Biochemist: The target is a bacterial DUF488 domain-containing protein, with this sequence: MDKIPDHCIKFIITRFPPKWLDISKYPGTFIVKALSPSQTLLLEYKQNNDWDWYMEEFKKEMQGMSMMATLKQLEDALRVGKDICLICYEKDYTRCHRSILGQYFQNKGFQWREL

The starting nanobody, numbered sequentially along its chain, is: QVQLVESGGGSVQAGGSLRLSCAASGSLSSFNAKAWFRQAPGKGREGVAVIDDDPKYLDAVKGRFTISQDNAKNTLYLQMNSLKPEDTAMYYCAASSIDAEGILDSLNLLFAYWGQGTQVTVSS

Structure prediction before any mutation:
């Protein structure tokens, strides 16, 4: 949280955020479960530790109506110049669904960078 | 491209009622949240009523205002009763596809689709 620009709309994309996180203290911060993997997918990944399989399954989940509607609205916001930060609380930041979402927005022509 | 168009504003004496309407070009039921915001001269825009699963209201309007949705007419309503001069403002309809948890002070940041507004003036 401390490295994130204040003007950025902050979306926590972790389905089960840490219990110590009190979002009521952070204006402009929202938990958006529609951008998170399903509980079923998360539980299966924790058991098999298969990153390639997990990535492909999450890409399939991204085709769901709720996720697509959320992504469309984020694209509309980006097109009018708003900055959006996606925040996940995965221990291994190199193996987080955030990277798959980042690739999605890059493929649409938006700028993306890891902080 | 969703377009939202408000109507039903006007001038009314204190204690009176108005019903605002918001017509949508696309299906309102496809959005997760629909809301009414208002902005008085010289003040910031504030959320008045929001409906996602259940209606939620600004404390200053609880018991006086009712948000509702008619899916058959694809229209969002704000019934405003017992109007006070402090309710004078431009009223905006807004919609969001994002299902999110956050504080009410930042709620406007979740809404991407806005109408042009309709003026409500309450005289004493």
């Amino acid at each position: 949280m401390d490295k994130i620009p204040d003007h950025c709309i902050k979306f926590i994309i972790t389905r089960f955020p840490p219990k110590w996180l009190d979002i009521s203290k952070y204006p402009g911060t929202f938990i958006v479960k529609a951008l998170s993997p399903s509980q079923t997918l998360l539980l299966e990944y924790k058991q098999n530790n298969d990153w390639d399989w997990y990535m492909e399954e999450f890409k399939k989940e991204m085709q769901g109506m709720s996720m697509m509607a959320t992504l469309k609205q984020l694209e509309d916001a980006l097109r009018v110049g708003k900055d959006i930060c996606l925040i996940c609380y995965e221990k291994d930041y190199t193996r987080c669904h955030r990277s798959i979402l980042g690739q999605y927005f890059q493929n649409k022509g938006f700028q993306w960078r890891e902080l | 491209q969703v377009q939202l168009v408000e109507s039903g504003g006007g001038s009314v004496q204190a204690g009176g009622s108005l019903r605002l309407s918001c017509a949508a070009s696309g299906s309102l039921s496809s959005f997760n949240a629909k809301a009414w915001f208002r902005q008085a001269p010289g003040k910031g825009r504030e959320g008045v009523a929001v409906i996602d699963d259940d209606p939620k209201y600004l404390d200053a309007v609880k018991g006086r205002f009712t948000i509702s949705q008619d899916n058959a007419k694809n229209t969002l309503y704000l019934q405003m009763n017992s109007l006070k001069p402090e309710d004078t403002a431009m009223y905006y309809c807004a919609a969001s596809s994002i299902d999110a948890e956050g504080i009410l002070d930042s709620l406007n940041l979740l809404f991407a689709y806005w109408g042009q507004g309709t003026q409500v003036t309450v005289s004493s």

Structural biologist: All structures and binding outcomes here come from computational prediction, not from experimental measurement.

Biochemist: What happens with S97H, I103L and S106E, all in the nanobody's CDR3 loop?

Structural biologist: S97 rests on target A69 and hydrogen-bonds through its backbone to target Q73. I103 touches the target's S24 and P27, while S106 touches P27 and bonds to the G28 backbone. Predicted binding is about the same, so the starting sequence remains the working design. H97 adds contacts with target T70 and Q73, L103 loses P27, and E106 gains F30. These gains and losses may offset each other.

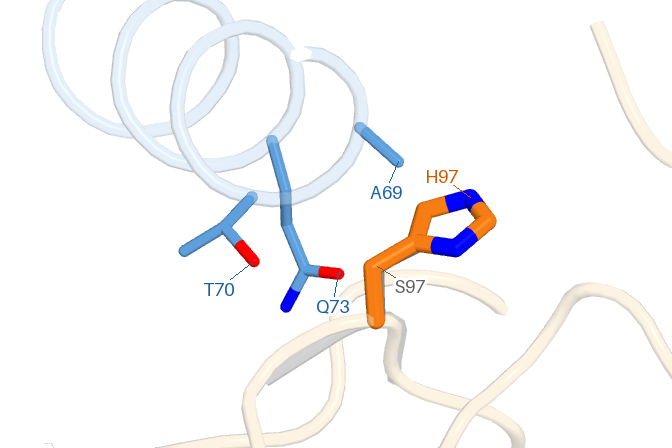
S97H beside target A69, T70 and Q73, with the old side chain gray, the new one orange and target residues blue. In every panel, a dashed line is a polar contact in that particular model; only those that persist from model to model count as bonds in the text.

Biochemist: And S97N with L110I?

Structural biologist: S97 meets target A69 and Q73. L110, also in CDR3, lies against the target's F11 and F30, with a backbone hydrogen bond to Q73. Expected affinity is essentially unchanged, and neither edit is kept. N97 adds packing against Q73, and I110 preserves all of leucine's contacts, probably because an equally large hydrophobic side chain suits those aromatic rings.

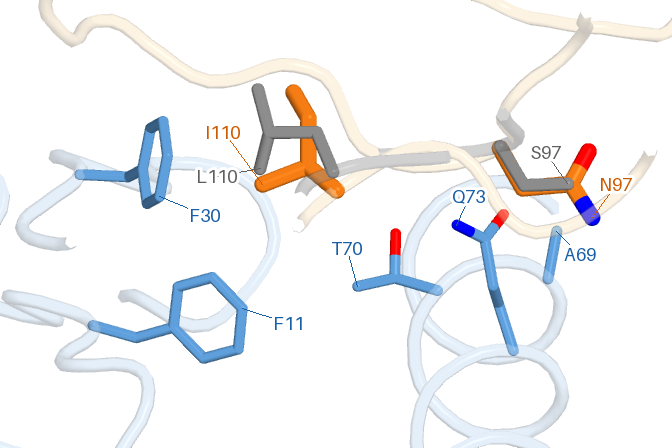
L110I and S97N with target F11, F30, A69, T70 and Q73.

Biochemist: What about A100E, G102L and L110T in CDR3?

Structural biologist: A100 sits on target F30, G102 grazes the target's I23, T29 and F30, and L110 covers F11 and F30. This design is a poorer predicted binder and is dropped. It has no reliable placement on the target, so its contacts are unknown. A charge beside F30, crowding at 102 or less hydrophobic surface at 110 could each contribute.

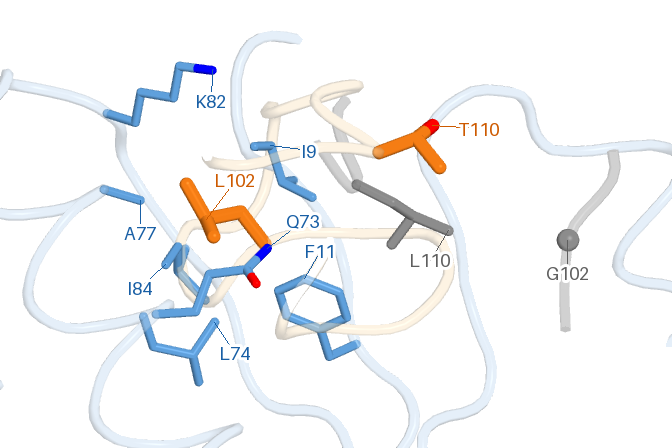
L110T and G102L laid onto the earlier design's pose, near target F11, Q73 and L74.

Biochemist: How do E101D, S106R and L110Q fare?

Structural biologist: In CDR3, E101 makes a backbone-to-backbone hydrogen bond with I31 in a target strand. S106 meets target P27 and G28, and L110 the two phenylalanines. The edits are expected to reduce affinity and are set aside. No convincing complex emerges. Polar glutamine may be a poor partner for aromatic rings, though either other edit could be responsible.

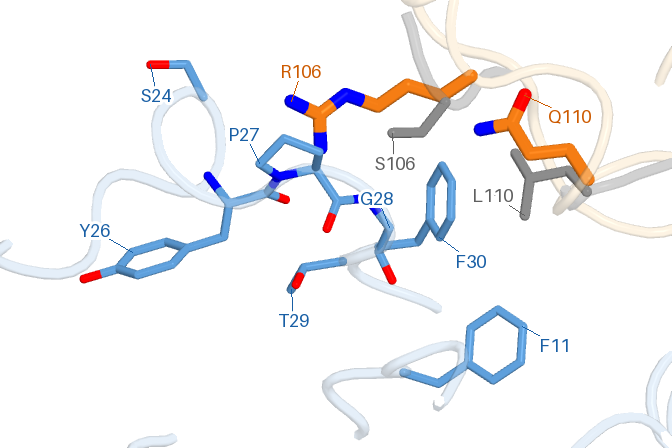
S106R and L110Q laid onto the earlier design's pose, near target F11, P27, G28 and F30.

Biochemist: And S97A with L110I?

Structural biologist: S97 contacts target A69 and Q73, and L110 contacts target F11, F30 and Q73. The complex is predicted to be about as stable, so the working design stands. Both new residues retain those contacts, and the nanobody's L107 now reaches F30. The serine hydroxyl seems dispensable, which makes sense because the hydrogen bond from 97 uses the backbone.

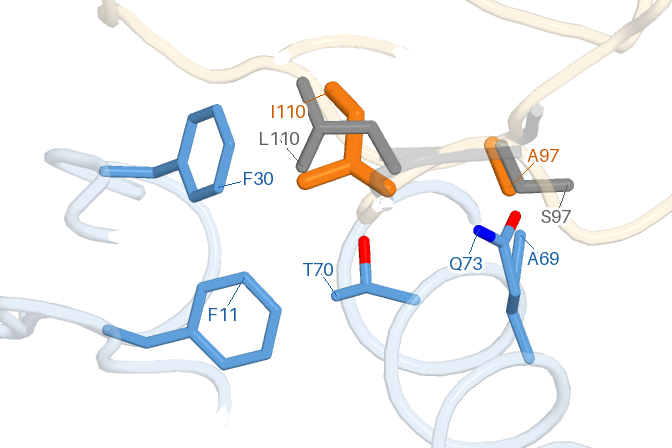
L110I and S97A with target F11, F30, A69, T70 and Q73.

Biochemist: What do A100I and I103E do?

Structural biologist: A100 lies against target F30, and I103 against target S24 and P27. Predicted binding is weaker, and the pair is discarded. The binding mode becomes uncertain. Isoleucine may be too bulky at 100, or glutamate's short, charged side chain may replace the packing at 103 poorly.

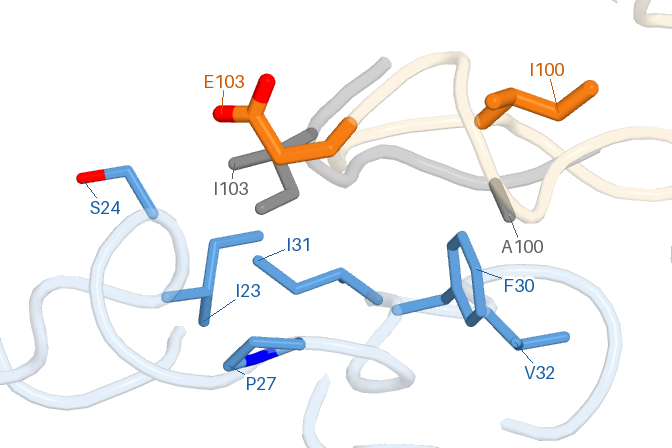
I103E and A100I near target S24, P27 and F30.

Biochemist: How about P55I and S96I?

Structural biologist: P55, in CDR2, has no consistent target contact, while S96, in CDR3, hydrogen-bonds to target Q73. The pair is predicted to destabilize the complex and is not kept. There is no dependable structure to inspect. Isoleucine cannot supply serine's side-chain hydrogen bond, but removing the proline might also alter CDR2.

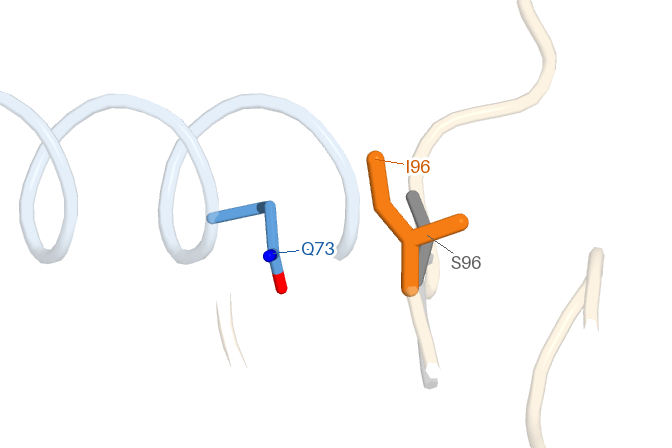
S96I beside target Q73.

Biochemist: What follows from S97R and A100N?

Structural biologist: S97 sits against A69 and Q73 on a target helix, and A100 against target F30. The result is a poorer predicted binder, so the working design holds. Its position on the target is unresolved. Position 97 has tolerated several side chains, though none as long as arginine, and polar asparagine may fit badly against F30.

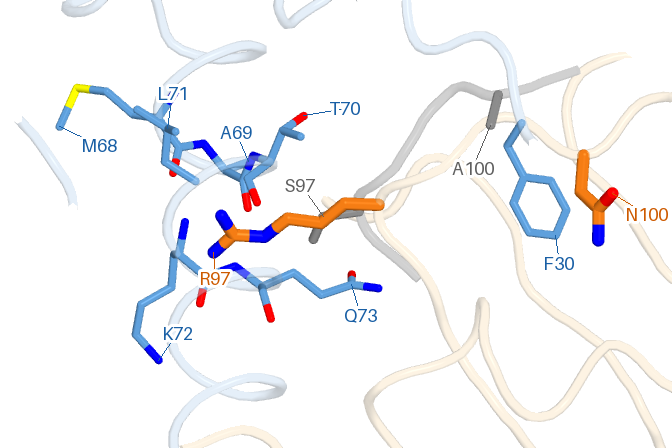
S97R and A100N laid onto the earlier design's pose, near target F30, A69 and Q73.

Biochemist: And L109F with Y113H?

Structural biologist: Both are in CDR3. L109 touches target F30, while Y113 lies against target Q73 and hydrogen-bonds to target D76. Predicted binding weakens, and both edits are left behind. With no trustworthy arrangement to examine, I can only suggest that phenylalanine crowds F30 or that the shorter histidine loses tyrosine's contacts.

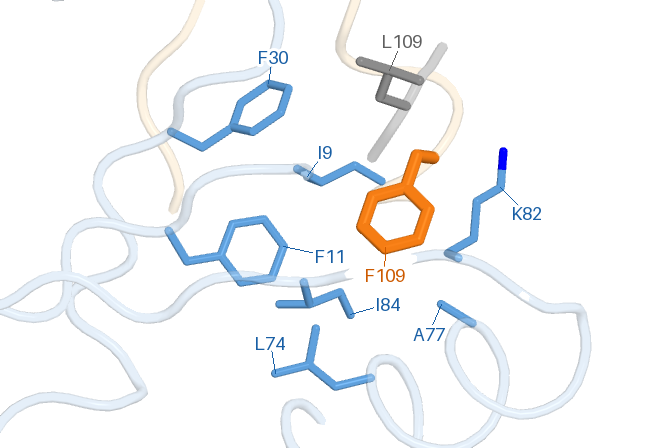
L109F near target I9, F11 and F30.

Biochemist: What about N32P, S97N and F111M?

Structural biologist: The nanobody's N32, in CDR1, has no lasting target contact. S97 meets target A69 and Q73, and F111, in CDR3, only brushes Q73. Together the edits are expected to enhance affinity, and this becomes the working design. N97 adds packing against Q73, while P32 and M111 gain no contacts. The nanobody's I98 now reaches target T70 and L74, though Y113 loses its bond to D76. CDR3 may be seated differently, but no single edit can be credited.

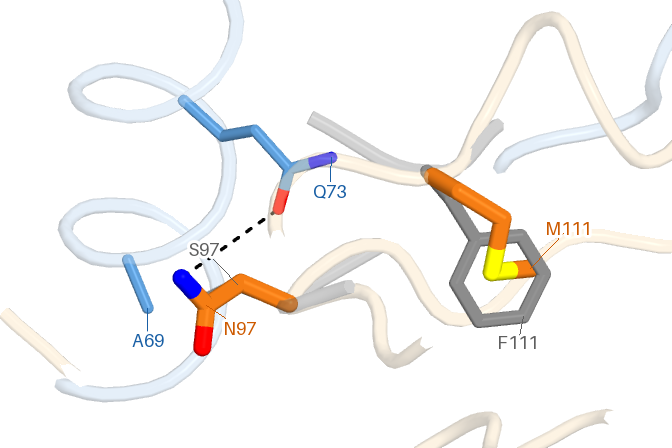
S97N and F111M with target A69 and Q73.

Biochemist: From there, what do I98L, I103Y and A112Y do?

Structural biologist: All lie in CDR3. I98 contacts the target's V32, T70, Q73 and L74, I103 its S24 and P27, and A112 its Q73. This is a poorer predicted binder than the working design and goes no further. L98 trades V32 for F11, and Y112 gains packing and a hydrogen bond with target D76. N97 adds a backbone bond to T70. However, Y103 loses P27 and A100 loses F30, which may outweigh the new bonds.

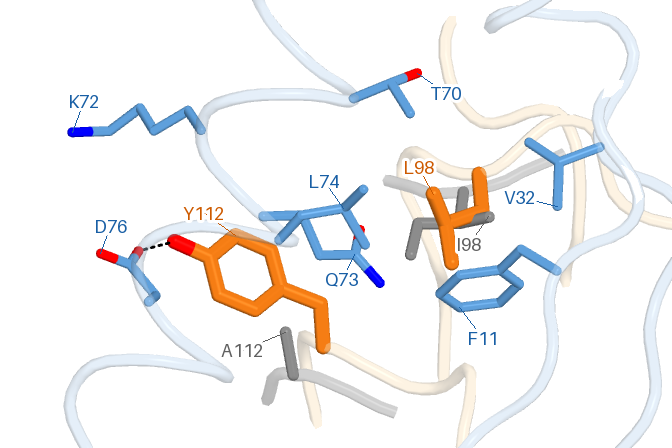
I98L and A112Y with target F11, V32, T70, Q73, L74 and D76.

Biochemist: And I98M with L110I?

Structural biologist: I98 lies among target V32, T70, Q73 and L74, and L110 meets target F11, F30 and Q73. Predicted binding is stronger, so both edits join the working design. M98 gives up V32 and T70 and reaches F11, while I110 keeps the same partners. Leucine at 98 also reaches F11, so that contact alone is an incomplete explanation. Flexible methionine may fit this hydrophobic patch more comfortably, although it is never tested alone.

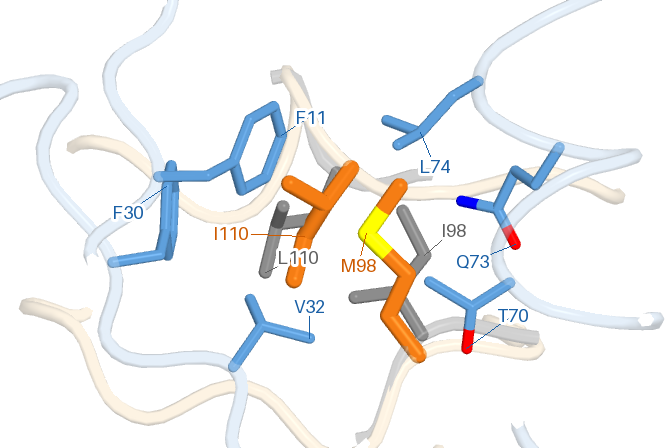
I98M and L110I with target F11, F30, V32, T70, Q73 and L74.

Biochemist: What happens with A33M and I103R?

Structural biologist: The nanobody's A33, in CDR1, makes no regular target contact, and I103 touches target S24 and P27. The edits are predicted to stabilize the complex and are carried forward. R103 keeps both contacts, adds target Y26 and hydrogen-bonds to the S24 backbone. N97 gains another bond to target Q73, and L107 packs against target F30. Arginine plausibly suits this site because its long stem can pack while its tip donates a hydrogen bond. M33 stays off the target but could contribute indirectly.

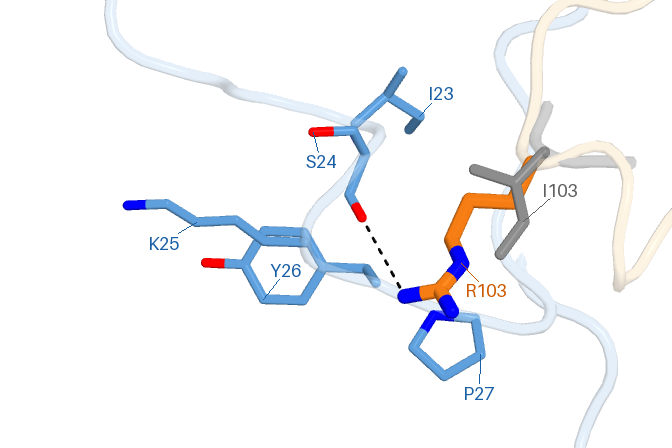
I103R with target I23, S24, K25, Y26 and P27.

Biochemist: How do G102D, S106R and I110Y compare?

Structural biologist: G102 skims target I23, T29 and F30. S106 bonds to the target's G28 backbone and now touches F30, while I110 meets F11, F30 and Q73. Predicted binding is far weaker, and the working design is retained. No credible pose remains. All three edits add bulk around F30, and two add charge, so crowding or poorly accommodated charge is plausible.

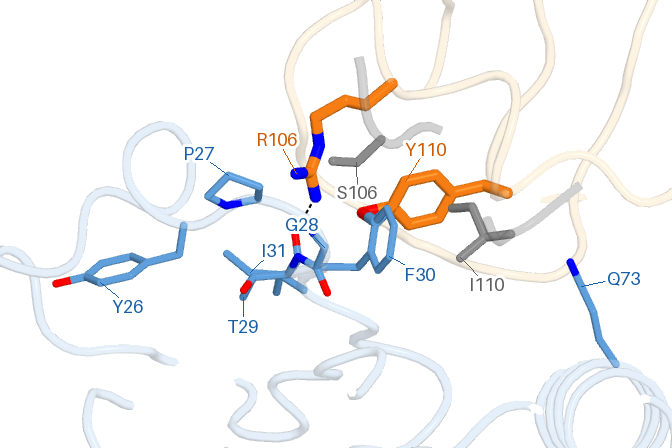
I110Y and S106R near target P27, G28, F30 and Q73.

Biochemist: What about L28I and L58A?

Structural biologist: The nanobody's L28, in CDR1, and L58, in CDR2, have no persistent target contacts. Expected affinity is about level, and neither edit is adopted. The replacements also stay clear of the target, which probably explains the lack of effect.

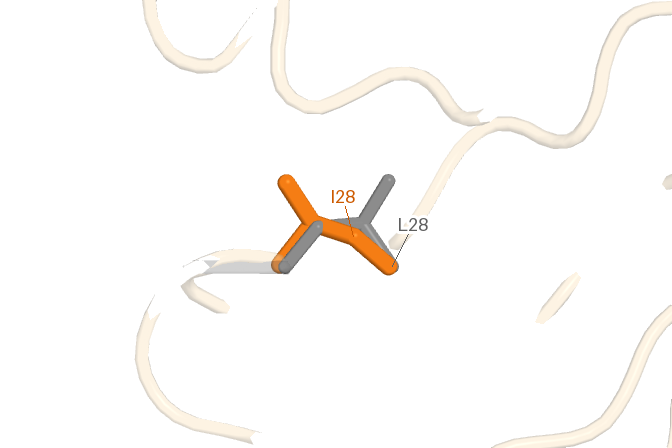
L28I, with no target residue close enough to be drawn.

Biochemist: And N97S with L107V?

Structural biologist: N97 touches target A69 and makes both backbone and side-chain hydrogen bonds to target Q73. L107, in CDR3, rests on target F30. This is a comparable predicted binder, so the working design stays. S97 keeps A69 and the backbone bond but loses the other bond, and V107 only grazes F30. The lost contacts appear to contribute little.

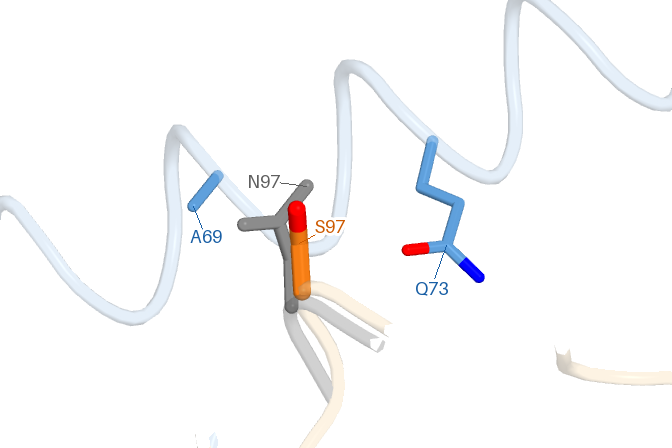
N97S with target A69 and Q73.

Biochemist: Which design is best overall?

Structural biologist: The one carrying N32P, A33M, S97N, I98M, I103R, L110I and F111M. It is a far better predicted binder than the start, although its modelled interface is only moderately certain. Its sequence is: QVQLVESGGGSVQAGGSLRLSCAASGSLSSFPMKAWFRQAPGKGREGVAVIDDDPKYLDAVKGRFTISQDNAKNTLYLQMNSLKPEDTAMYYCAASNMDAEGRLDSLNLIMAYWGQGTQVTVSS

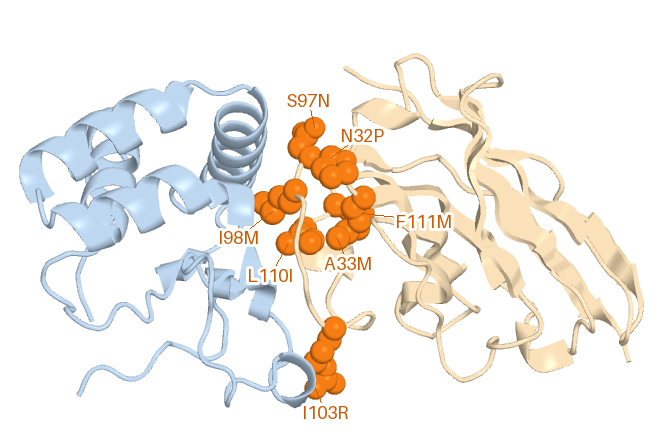
The whole final complex, with the target pale blue, the binder pale orange and side chains that differ from the start as orange spheres.

Biochemist: So what does this target want from a binder?

Structural biologist: The predictions favor a CDR3 that covers the hydrophobic patch around target F11, F30 and L74 and forms hydrogen bonds along its edges. On the nanobody, that means methionine at 98, leucine or isoleucine at 110, and leucine at 109, with small A100, G102 and S106 near target F30.

S96 and the backbones of 97 and 110 bond to target Q73, the E101 backbone to target I31, and S106 to the target's G28 backbone. Arginine is favored at 103, where it can both pack and bond around target S24. Position 97 accepts serine, alanine, asparagine or histidine, and 106 also tolerates glutamate.

The predictions discourage larger residues at 100 and 102, arginine at 97 or 106, glutamate or tyrosine at 103, and polar or aromatic replacements at 110. They also favor leaving S96, E101, L109, A112 and Y113 alone. Because every design combines edits, these preferences for individual positions remain inferences.